# Substitutions at the interface of a minibinder with RsfS

The target is the ribosomal silencing factor RsfS from Spirochaetales.

Target sequence: MLDSTQKRENALAVATLLEDARSMDTVVLDVHESCSFSDYFVITTVNSQGHLRGLMPQLDELFRERDILPFHPRKRGSDIGWVLIDLGYAVIHLMTEELREFYDLERLWFGAQKIYPTQVASQTQ

Starting binder sequence: MKISREELLRILRKLFHDSPAYYVLALAAAEEKPEDPEEFKRIFLEELRKKKGGKLDEEHEKAAEELLEALREAQ

In silico complex, binder last:
């Protein structure tokens, strides 16, 4: 039902929402060649548990608008400083700076193409 | 292993959806294409050790045992 273009667009829409909600250093990695289990990782940095909790309703709204159905509902008592939302074709990681640096997911999937932020958009003027 | 990709993901999600570090490190272990559940556990523990400076605690060992048992039951 969902085609590859829509999967990519959903991952980018999540990244845009996260950036607009003031999370930091948001990236989307295309991991389809280096990860057998998903096509995209959306990774962002949150500055506090309160920031993280404030993002969740906004993500839920986006999911409703785009008919995105995560595999598991979020449970009370989310991991301190790291929330993982699994869409199947994409996995969203909301992490504190400390945990993001420690686990270094971008290096763990070395060779993945970064598709967000786009490097060419500033030059189209 | 004799477990399909879809069945493996179902197991990992059931075990670790509230434990992002375990989920991600289990996926990394799965990329090594272990031949049996015991090898999967061994690789998973190795990934954990890389992040913990070589020392694991009882919680890590318990998570690894749960993974092993779930994979054995799916064989």
């Amino acid at each position: 039902m969902l085609d590859s273009t829509q999967k990519r667009e959903n991952a980018l829409a999540v990244a845009t929402l996260l950036e607009d909600a003031r999370s930091m250093d948001t990236v989307v990695l295309d991991v389809h060649e280096s990860c057998s289990f998903s096509d995209y990782f959306v990774i962002t940095t949150v500055n506090s548990q309160g920031h993280l909790r404030g993002l969740m309703p906004q993500l839920d709204e986006l999911f409703r608008e785009r008919d995105i159905l995560p595999f598991h509902p979020r449970k009370r008592g989310s991991d301190i400083g790291w929330v993982l939302i699994d869409l199947g074709y994409a996995v969203i990681h909301l992490m504190t700076e400390e945990l993001r640096e420690f686990y270094d997911l971008e290096r763990l999937w070395f060779g993945a193409q970064k598709i967000y932020p786009t490097q060419v958009a500033s030059q189209t003027q | 292993m004799k477990i399909s990709r879809e069945e493996l993901l179902r197991i990992l999600r059931k075990l670790f959806h509230d434990s992002p570090a375990y989920y991600v490190l289990a996926l990394a272990a799965a990329e090594e294409k272990p031949e049996d559940p015991e090898e999967f556990k061994r690789i998973f523990l190795e990934e954990l050790r890389k992040k913990k400076g070589g020392k694991l605690d009882e919680e890590h060992e318990k998570a690894a045992e749960e993974l092993l048992e779930a994979l054995r039951e799916a064989q």

All structures and binding effects described here are predicted by computation, and none is measured.

## The target's Phe37 loop and Trp109

Step 1 makes L27Q in the binder's second helix, where Leu27 rests against target Phe37. The substitution is predicted to help binding, and the variant becomes the running best. Gln27 keeps Phe37 and also reaches target Trp109, while binder Glu31 leaves Phe37. A longer side chain with a polar tip may suit this site between two aromatic loop residues.

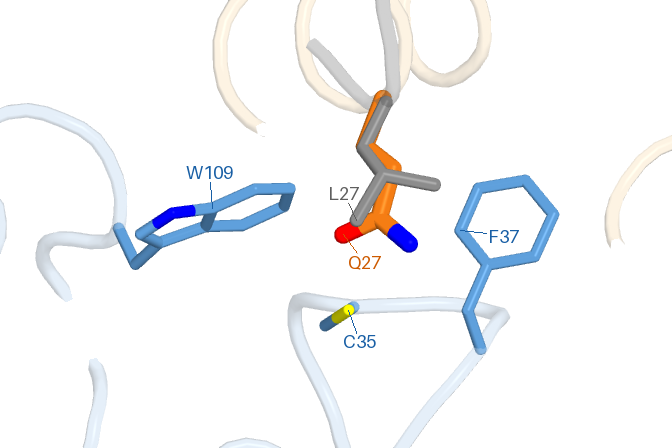
L27Q beside target Cys35, Phe37 and Trp109, with the old side chain in gray, the new one in orange and target residues in blue. Here and below, any dashes link polar atoms that lie close in one sampled model; the text counts only contacts that most of the models share.

Step 2 is Q27M/A28Q/F40A. Binder Gln27 touches target Phe37 and Trp109, binder Ala28 touches target Leu108, and binder Phe40 has no lasting partner on the target. Set against the running best, the variant is inferior in predicted binding. Met27 holds only Phe37, Gln28 shifts to Trp109, and binder Arg5, Leu8 and Ala30 all lose Phe37. Poorer coverage of that ring may explain the decline.

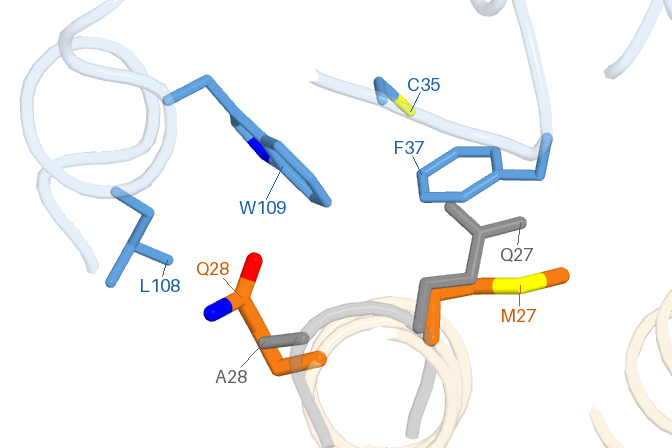
Q27M and A28Q with target Cys35, Phe37, Leu108 and Trp109.

## The Trp82 strand, the Tyr103 helix and the flanking loops

Step 3, D18S/P20L/K51L, replaces binder Asp18, which has no steady target contact, Pro20, which lies on target Trp82 and Leu84, and binder Lys51, which lies on target Phe102 and Tyr103. Predicted affinity shows a large decline from the running best. The variant cannot be placed reliably on the target, so there are no new contacts to explain the loss.

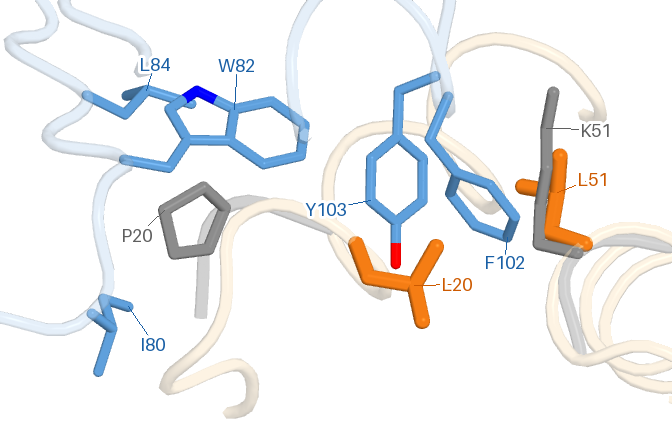
K51L and P20L, laid onto the earlier design's pose, with target Trp82, Leu84, Phe102 and Tyr103.

Step 4 concerns L9F/E31Y/K51F. Binder Leu9 meets target Phe37, binder Glu31 hydrogen-bonds to target Ser36 and touches Cys35 and Trp109, and binder Lys51 meets target Phe102 and Tyr103. The combination is predicted to hurt binding severely. No dependable binding mode emerges. Three new aromatic rings may crowd the interface, and the glutamate's hydrogen bonds are probably missed.

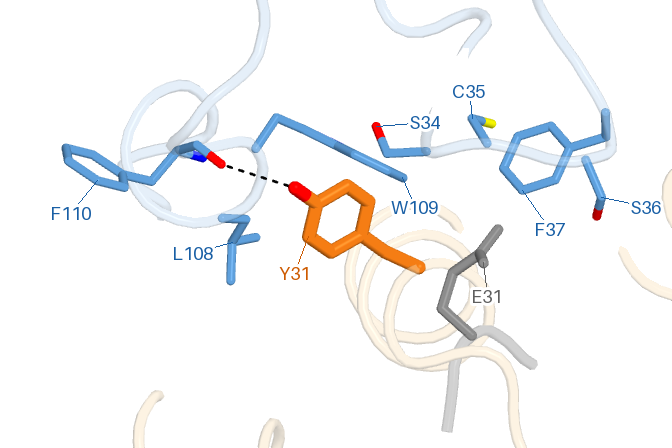
E31Y with target Cys35, Ser36, Phe37 and Trp109.

Step 5 makes K52L in the third helix, where binder Lys52 only grazes target Tyr103. The variant's computed binding is indistinguishable from that of the running best, and it is not kept. Leu52 settles on target Phe102 as binder Lys51 lets go of it, so one contact may simply replace another.

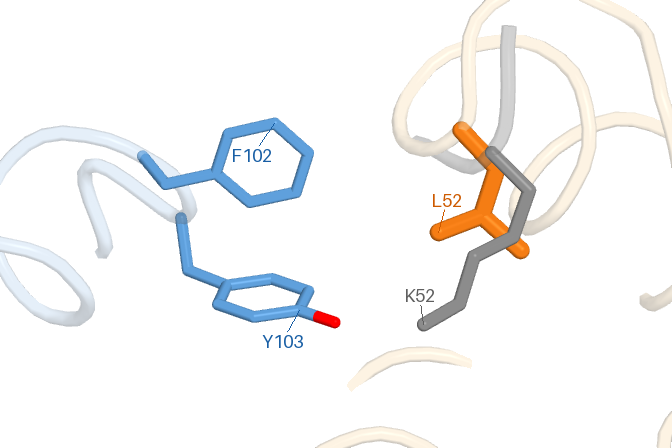
K52L beside target Phe102 and Tyr103.

Step 6 is L8Y/L9F/E31Q. Both binder leucines contact target Phe37, and binder Glu31 hydrogen-bonds to the backbone and side chain of target Ser36. Modelled affinity falls far below that of the running best. Both new rings still meet Phe37, Phe9 adds target Ser38, and binder Arg5 gains a salt bridge to target Asp39. Gln31, however, retains only target Trp109, which suggests that the gains cannot replace the Ser36 bonds.

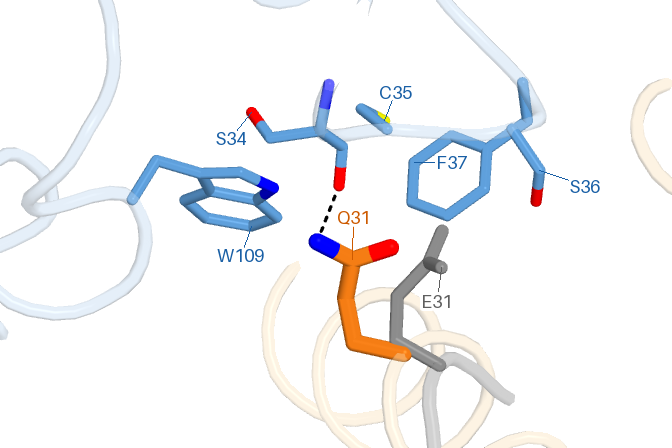
E31Q with target Cys35, Ser36, Phe37 and Trp109.

Step 7 turns to H17S/P20F/K51I. Binder His17 lies against target His72, binder Pro20 against target Trp82 and Leu84, and binder Lys51 against target Phe102 and Tyr103. These substitutions are expected to hurt binding greatly. The complex has no well-defined arrangement. As in step 3, a larger residue may fit poorly in the proline's place, but both variants also remove Lys51.

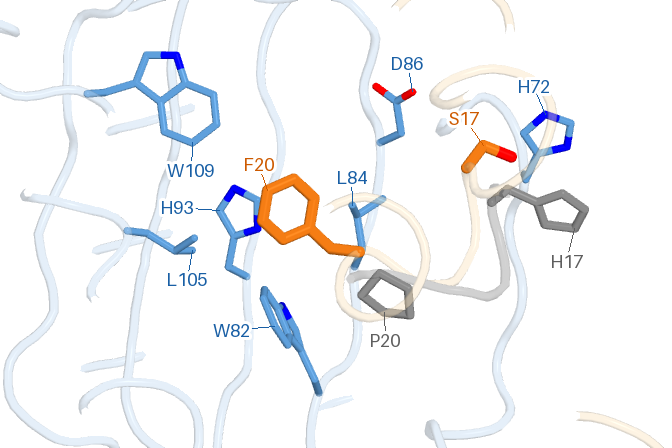
P20F and H17S with target His72, Trp82, Leu84 and Asp86.

Step 8 is L8R/R13E/D18N. Binder Leu8 touches target Phe37, binder Arg13 touches target Phe71 and forms a salt bridge with target Asp86, and binder Asp18 lacks a steady partner. Compared with the running best, predicted binding is far inferior. Arg8 and Glu13 hydrogen-bond to target Ser36 and His72, respectively, and Asn18 meets target Lys75. The salt bridge is gone, and placing a negative charge near Asp86 is a plausible cost.

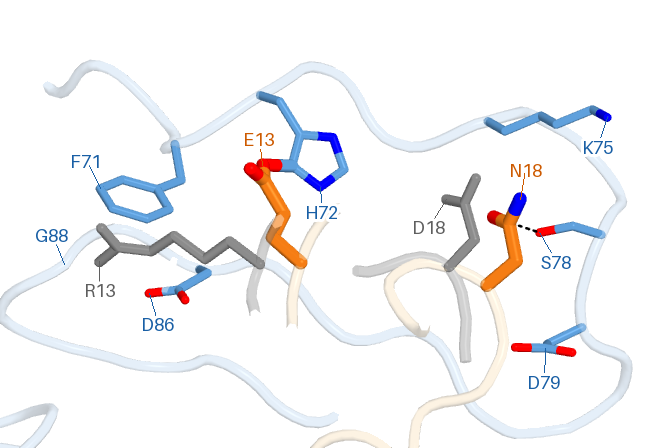
R13E and D18N with target Phe71, His72, Lys75 and Asp86.

## The binder's second helix and its neighbours

Step 9 makes Q27M alone, replacing the binder glutamine that spans target Phe37 and Trp109. Predicted affinity declines from the running best. Met27 keeps both partners, while Trp109 gains contact with binder Val24 and loses binder Glu31. The amide may suit these particular surroundings better, although the contacts give no clear reason.

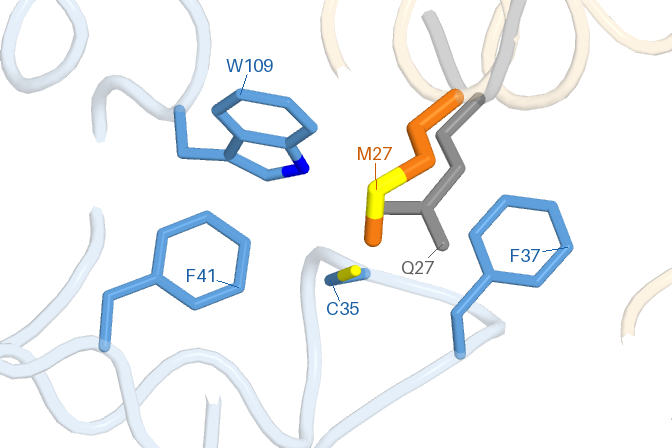
Q27M with target Cys35, Phe37, Phe41 and Trp109.

Step 10 considers A21Y, where binder Ala21 sits against target Trp82 and Tyr103. The substitution is predicted to hurt binding badly. Tyr21 touches the same pair and binder Asp18 gains a salt bridge to target Lys75, but binder Gln27 and Glu31 both lose target Trp109. A ring in a space suited to a methyl group probably shifts the helix.

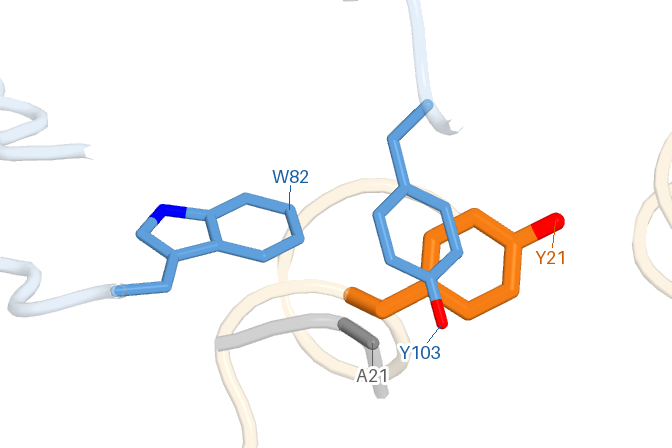
A21Y beside target Trp82 and Tyr103.

Step 11, V24A, shortens binder Val24, which rests on target Trp82. Set against the running best, the variant is far inferior in computed binding. Ala24 still touches Trp82 and no other contact changes, so the partners alone do not explain the drop. Valine's branched side chain probably buries this hydrophobic surface more fully.

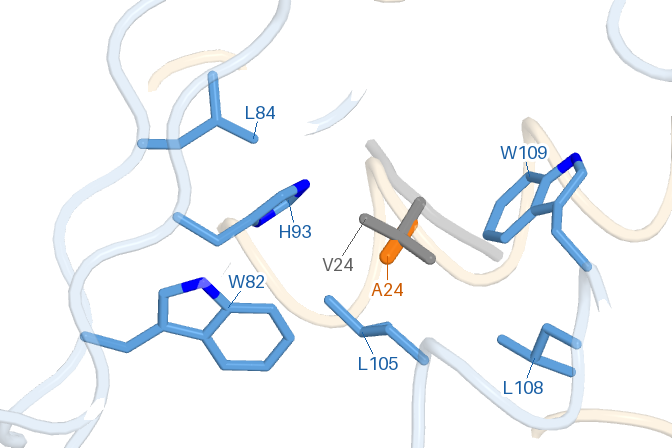
V24A with target Trp82, Leu84, Leu105 and Trp109.

Step 12 is L25F/A28Q/K52L. Binder Leu25 brushes target Tyr103 and Leu108, binder Ala28 rests on Leu108, and binder Lys52 brushes Tyr103. Predicted affinity improves over the running best, and all three substitutions are carried forward. Phe25 now lies against Tyr103 and Leu52 against target Phe102, while Gln28 only skims target Leu108 and Trp109. Trp109 exchanges binder Gln27 and Glu31 for Val24. Fuller coverage of the target's aromatic helix may account for the gain. K52L alone was neutral, so at least one of its companions appears to be needed.

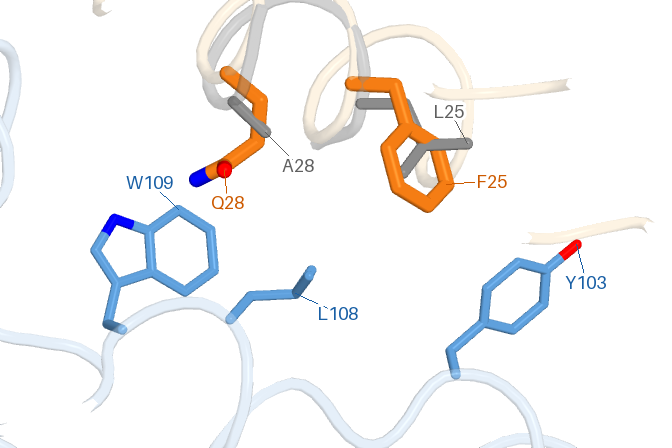
L25F and A28Q with target Tyr103, Leu108 and Trp109.

Step 13 examines K41A in the third helix, where binder Lys41 makes no persistent target contact. It is predicted to leave binding essentially unchanged and is not adopted. Ala41 makes no such contact either, consistent with a position outside the interface.

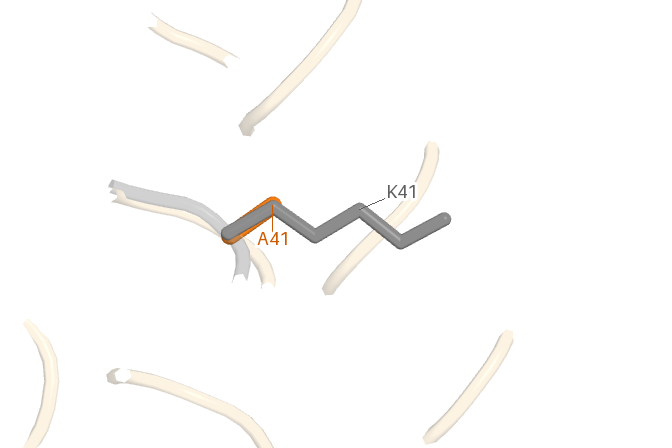
K41A, with no target residue near enough to be drawn.

Step 14 is P20V/A21M/Q28N. Binder Pro20 and Ala21 share target Trp82 and touch target Leu84 and Tyr103, respectively, while binder Gln28 skims target Leu108 and Trp109. Beside the running best, the variant's modelled binding is far inferior. Its placement on the target is uncertain. Crowding near Trp82 would agree with the result for A21Y, though no substitution is isolated here.

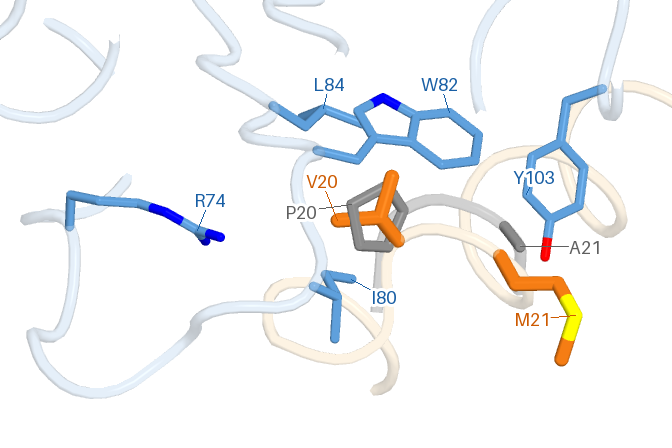
P20V and A21M with target Trp82, Leu84 and Tyr103.

## The rim around target Ser36 and Phe37

Step 15, L9A/A30E/E31F, replaces binder Leu9 and Ala30, both on target Phe37, and binder Glu31, which hydrogen-bonds to target Ser36. Expected affinity drops steeply from the running best. No trustworthy complex results. Less hydrophobic bulk, a charge beside Phe37 and a side chain unable to hydrogen-bond to Ser36 could each contribute.

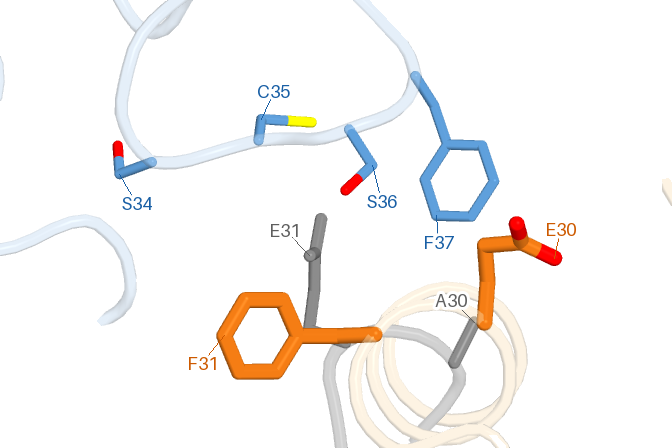
E31F and A30E, laid onto the earlier design's pose, with target Ser34, Cys35, Ser36 and Phe37.

Step 16 takes up L9I/Q27M/E59K. Binder Leu9 and Gln27 contact target Phe37, whereas Glu59, in the binder's fourth helix, has no steady target partner. The set makes no clear difference to predicted binding, and the running best stands. Ile9 and Met27 keep Phe37, Met27 adds target Phe41, and Lys59 stays unengaged. The loop seems to tolerate these aliphatic replacements, although opposing effects could cancel.

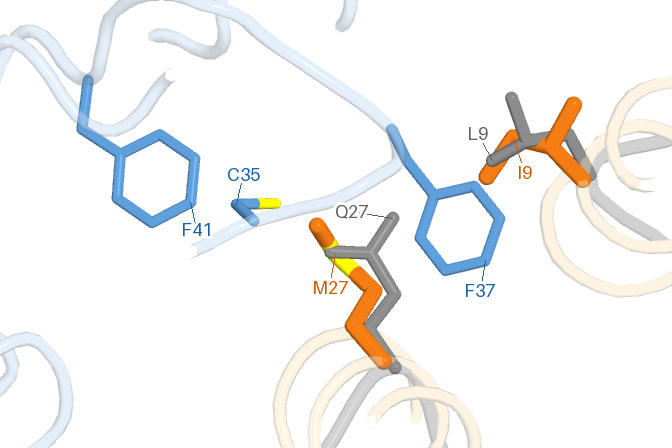
Q27M and L9I with target Cys35, Phe37 and Phe41.

Step 17 is L15M/Q27M/L56F. Binder Gln27 touches target Phe37, while binder Leu15 and Leu56 have no lasting target contact. Set against the running best, the variant is superior in predicted binding and replaces it. Met27 keeps Phe37, and Met15 and Phe56 remain off the interface. Binder Arg13 gains a hydrogen bond to the Phe37 backbone, and binder Tyr23 and Arg5 settle against target Asp86 and Ser36, respectively. Binder Arg5 and Leu8 lose Phe37, and binder Val24 loses target Trp109. Since Q27M alone was unfavorable in an earlier background, the gain may reflect repacking within the binder, but no single substitution can be credited.

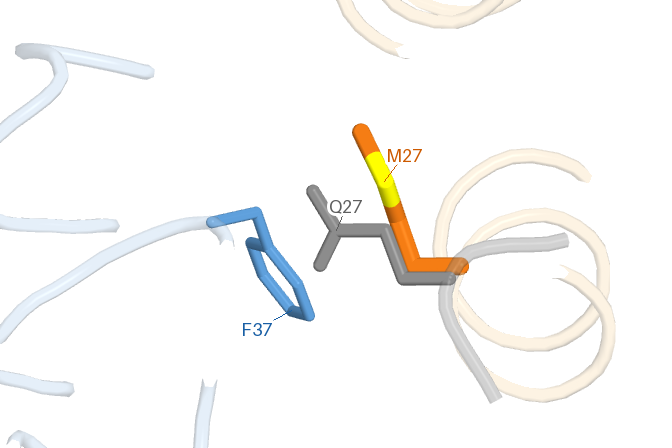
Q27M beside target Phe37.

Step 18 is R5E/M27L/E31R. Binder Arg5 touches target Ser36, binder Met27 touches target Phe37, and binder Glu31 hydrogen-bonds to Ser36. Computed affinity declines from the running best. Glu5 now hydrogen-bonds to Ser36 and Leu27 keeps Phe37, while Arg31 turns to target Trp109 and the backbone of target Leu108. The bond from position 5 may be an incomplete substitute for those from position 31.

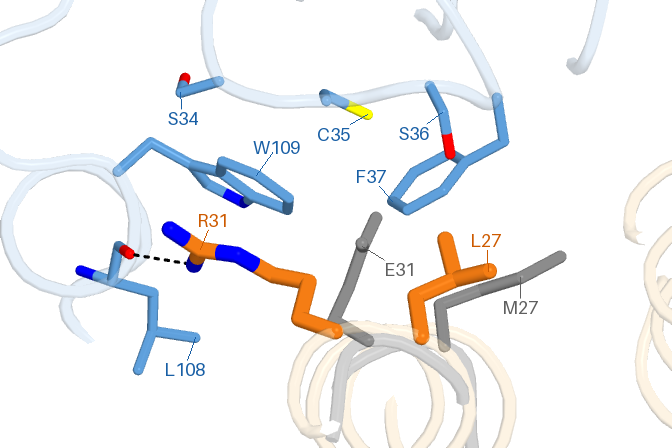
E31R and M27L with target Ser36, Phe37, Leu108 and Trp109.

Step 19 concerns L9F/M27I/Q28Y. Binder Leu9 and Met27 lie on target Phe37, and binder Gln28 grazes target Leu108 and Trp109. The combination is predicted to hurt binding greatly. Phe9 meets target Ser36 and Phe37, Ile27 meets Phe37 and Trp109, and Tyr28 meets Leu108, but binder Arg13 loses its hydrogen bond to the Phe37 backbone. Added bulk may displace the loop: every variant containing L9F fares poorly, though it is never tested alone.

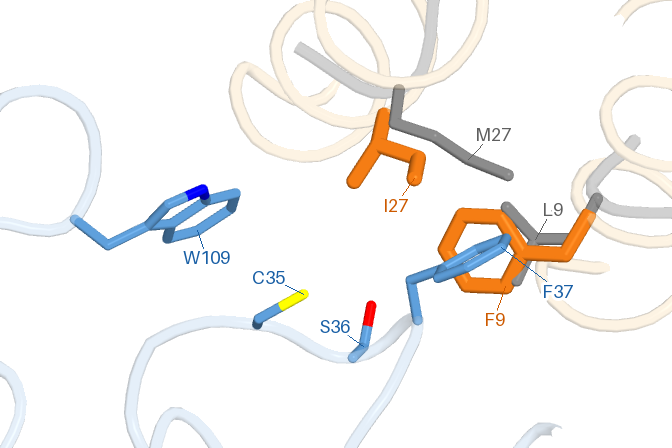
L9F and M27I with target Cys35, Ser36, Phe37 and Trp109.

## The interface as a whole

The best design is that of step 17, with far better predicted binding than the start. It carries L15M/L25F/L27M/A28Q/K52L/L56F, accumulated in steps 1, 12 and 17, and its interface is modelled with confidence.

Final binder sequence: MKISREELLRILRKMFHDSPAYYVFAMQAAEEKPEDPEEFKRIFLEELRKKLGGKFDEEHEKAAEELLEALREAQ

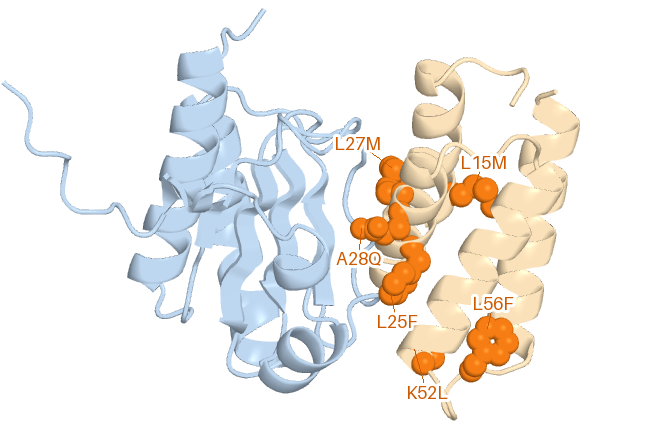
The final complex, with the target in pale blue, the binder in pale orange and side chains that differ from the start as orange spheres.

Over target Trp82 and Leu84, the predictions favor a compact hydrophobic patch made of binder Pro20, Ala21 and Val24. Size matters in both directions, since tyrosine at 21 and alanine at 24 are each strongly disfavored on their own. Target Asp86 is served by a salt bridge from binder Arg13 and a hydrogen bond from binder Tyr23. At target Phe102 and Tyr103, the favored arrangement keeps binder Lys51 and adds an aromatic residue at 25 and leucine at 52.

At target Ser36 and Phe37, the predictions favor a hydrogen-bonding glutamate at binder position 31, an aliphatic residue at 9, and glutamine or methionine at 27, depending on the surrounding sequence. On the weaker evidence of combined substitutions, they argue against an aromatic ring at 9, a charge reversal at 13, and replacement of binder Pro20, Glu31 or Lys51.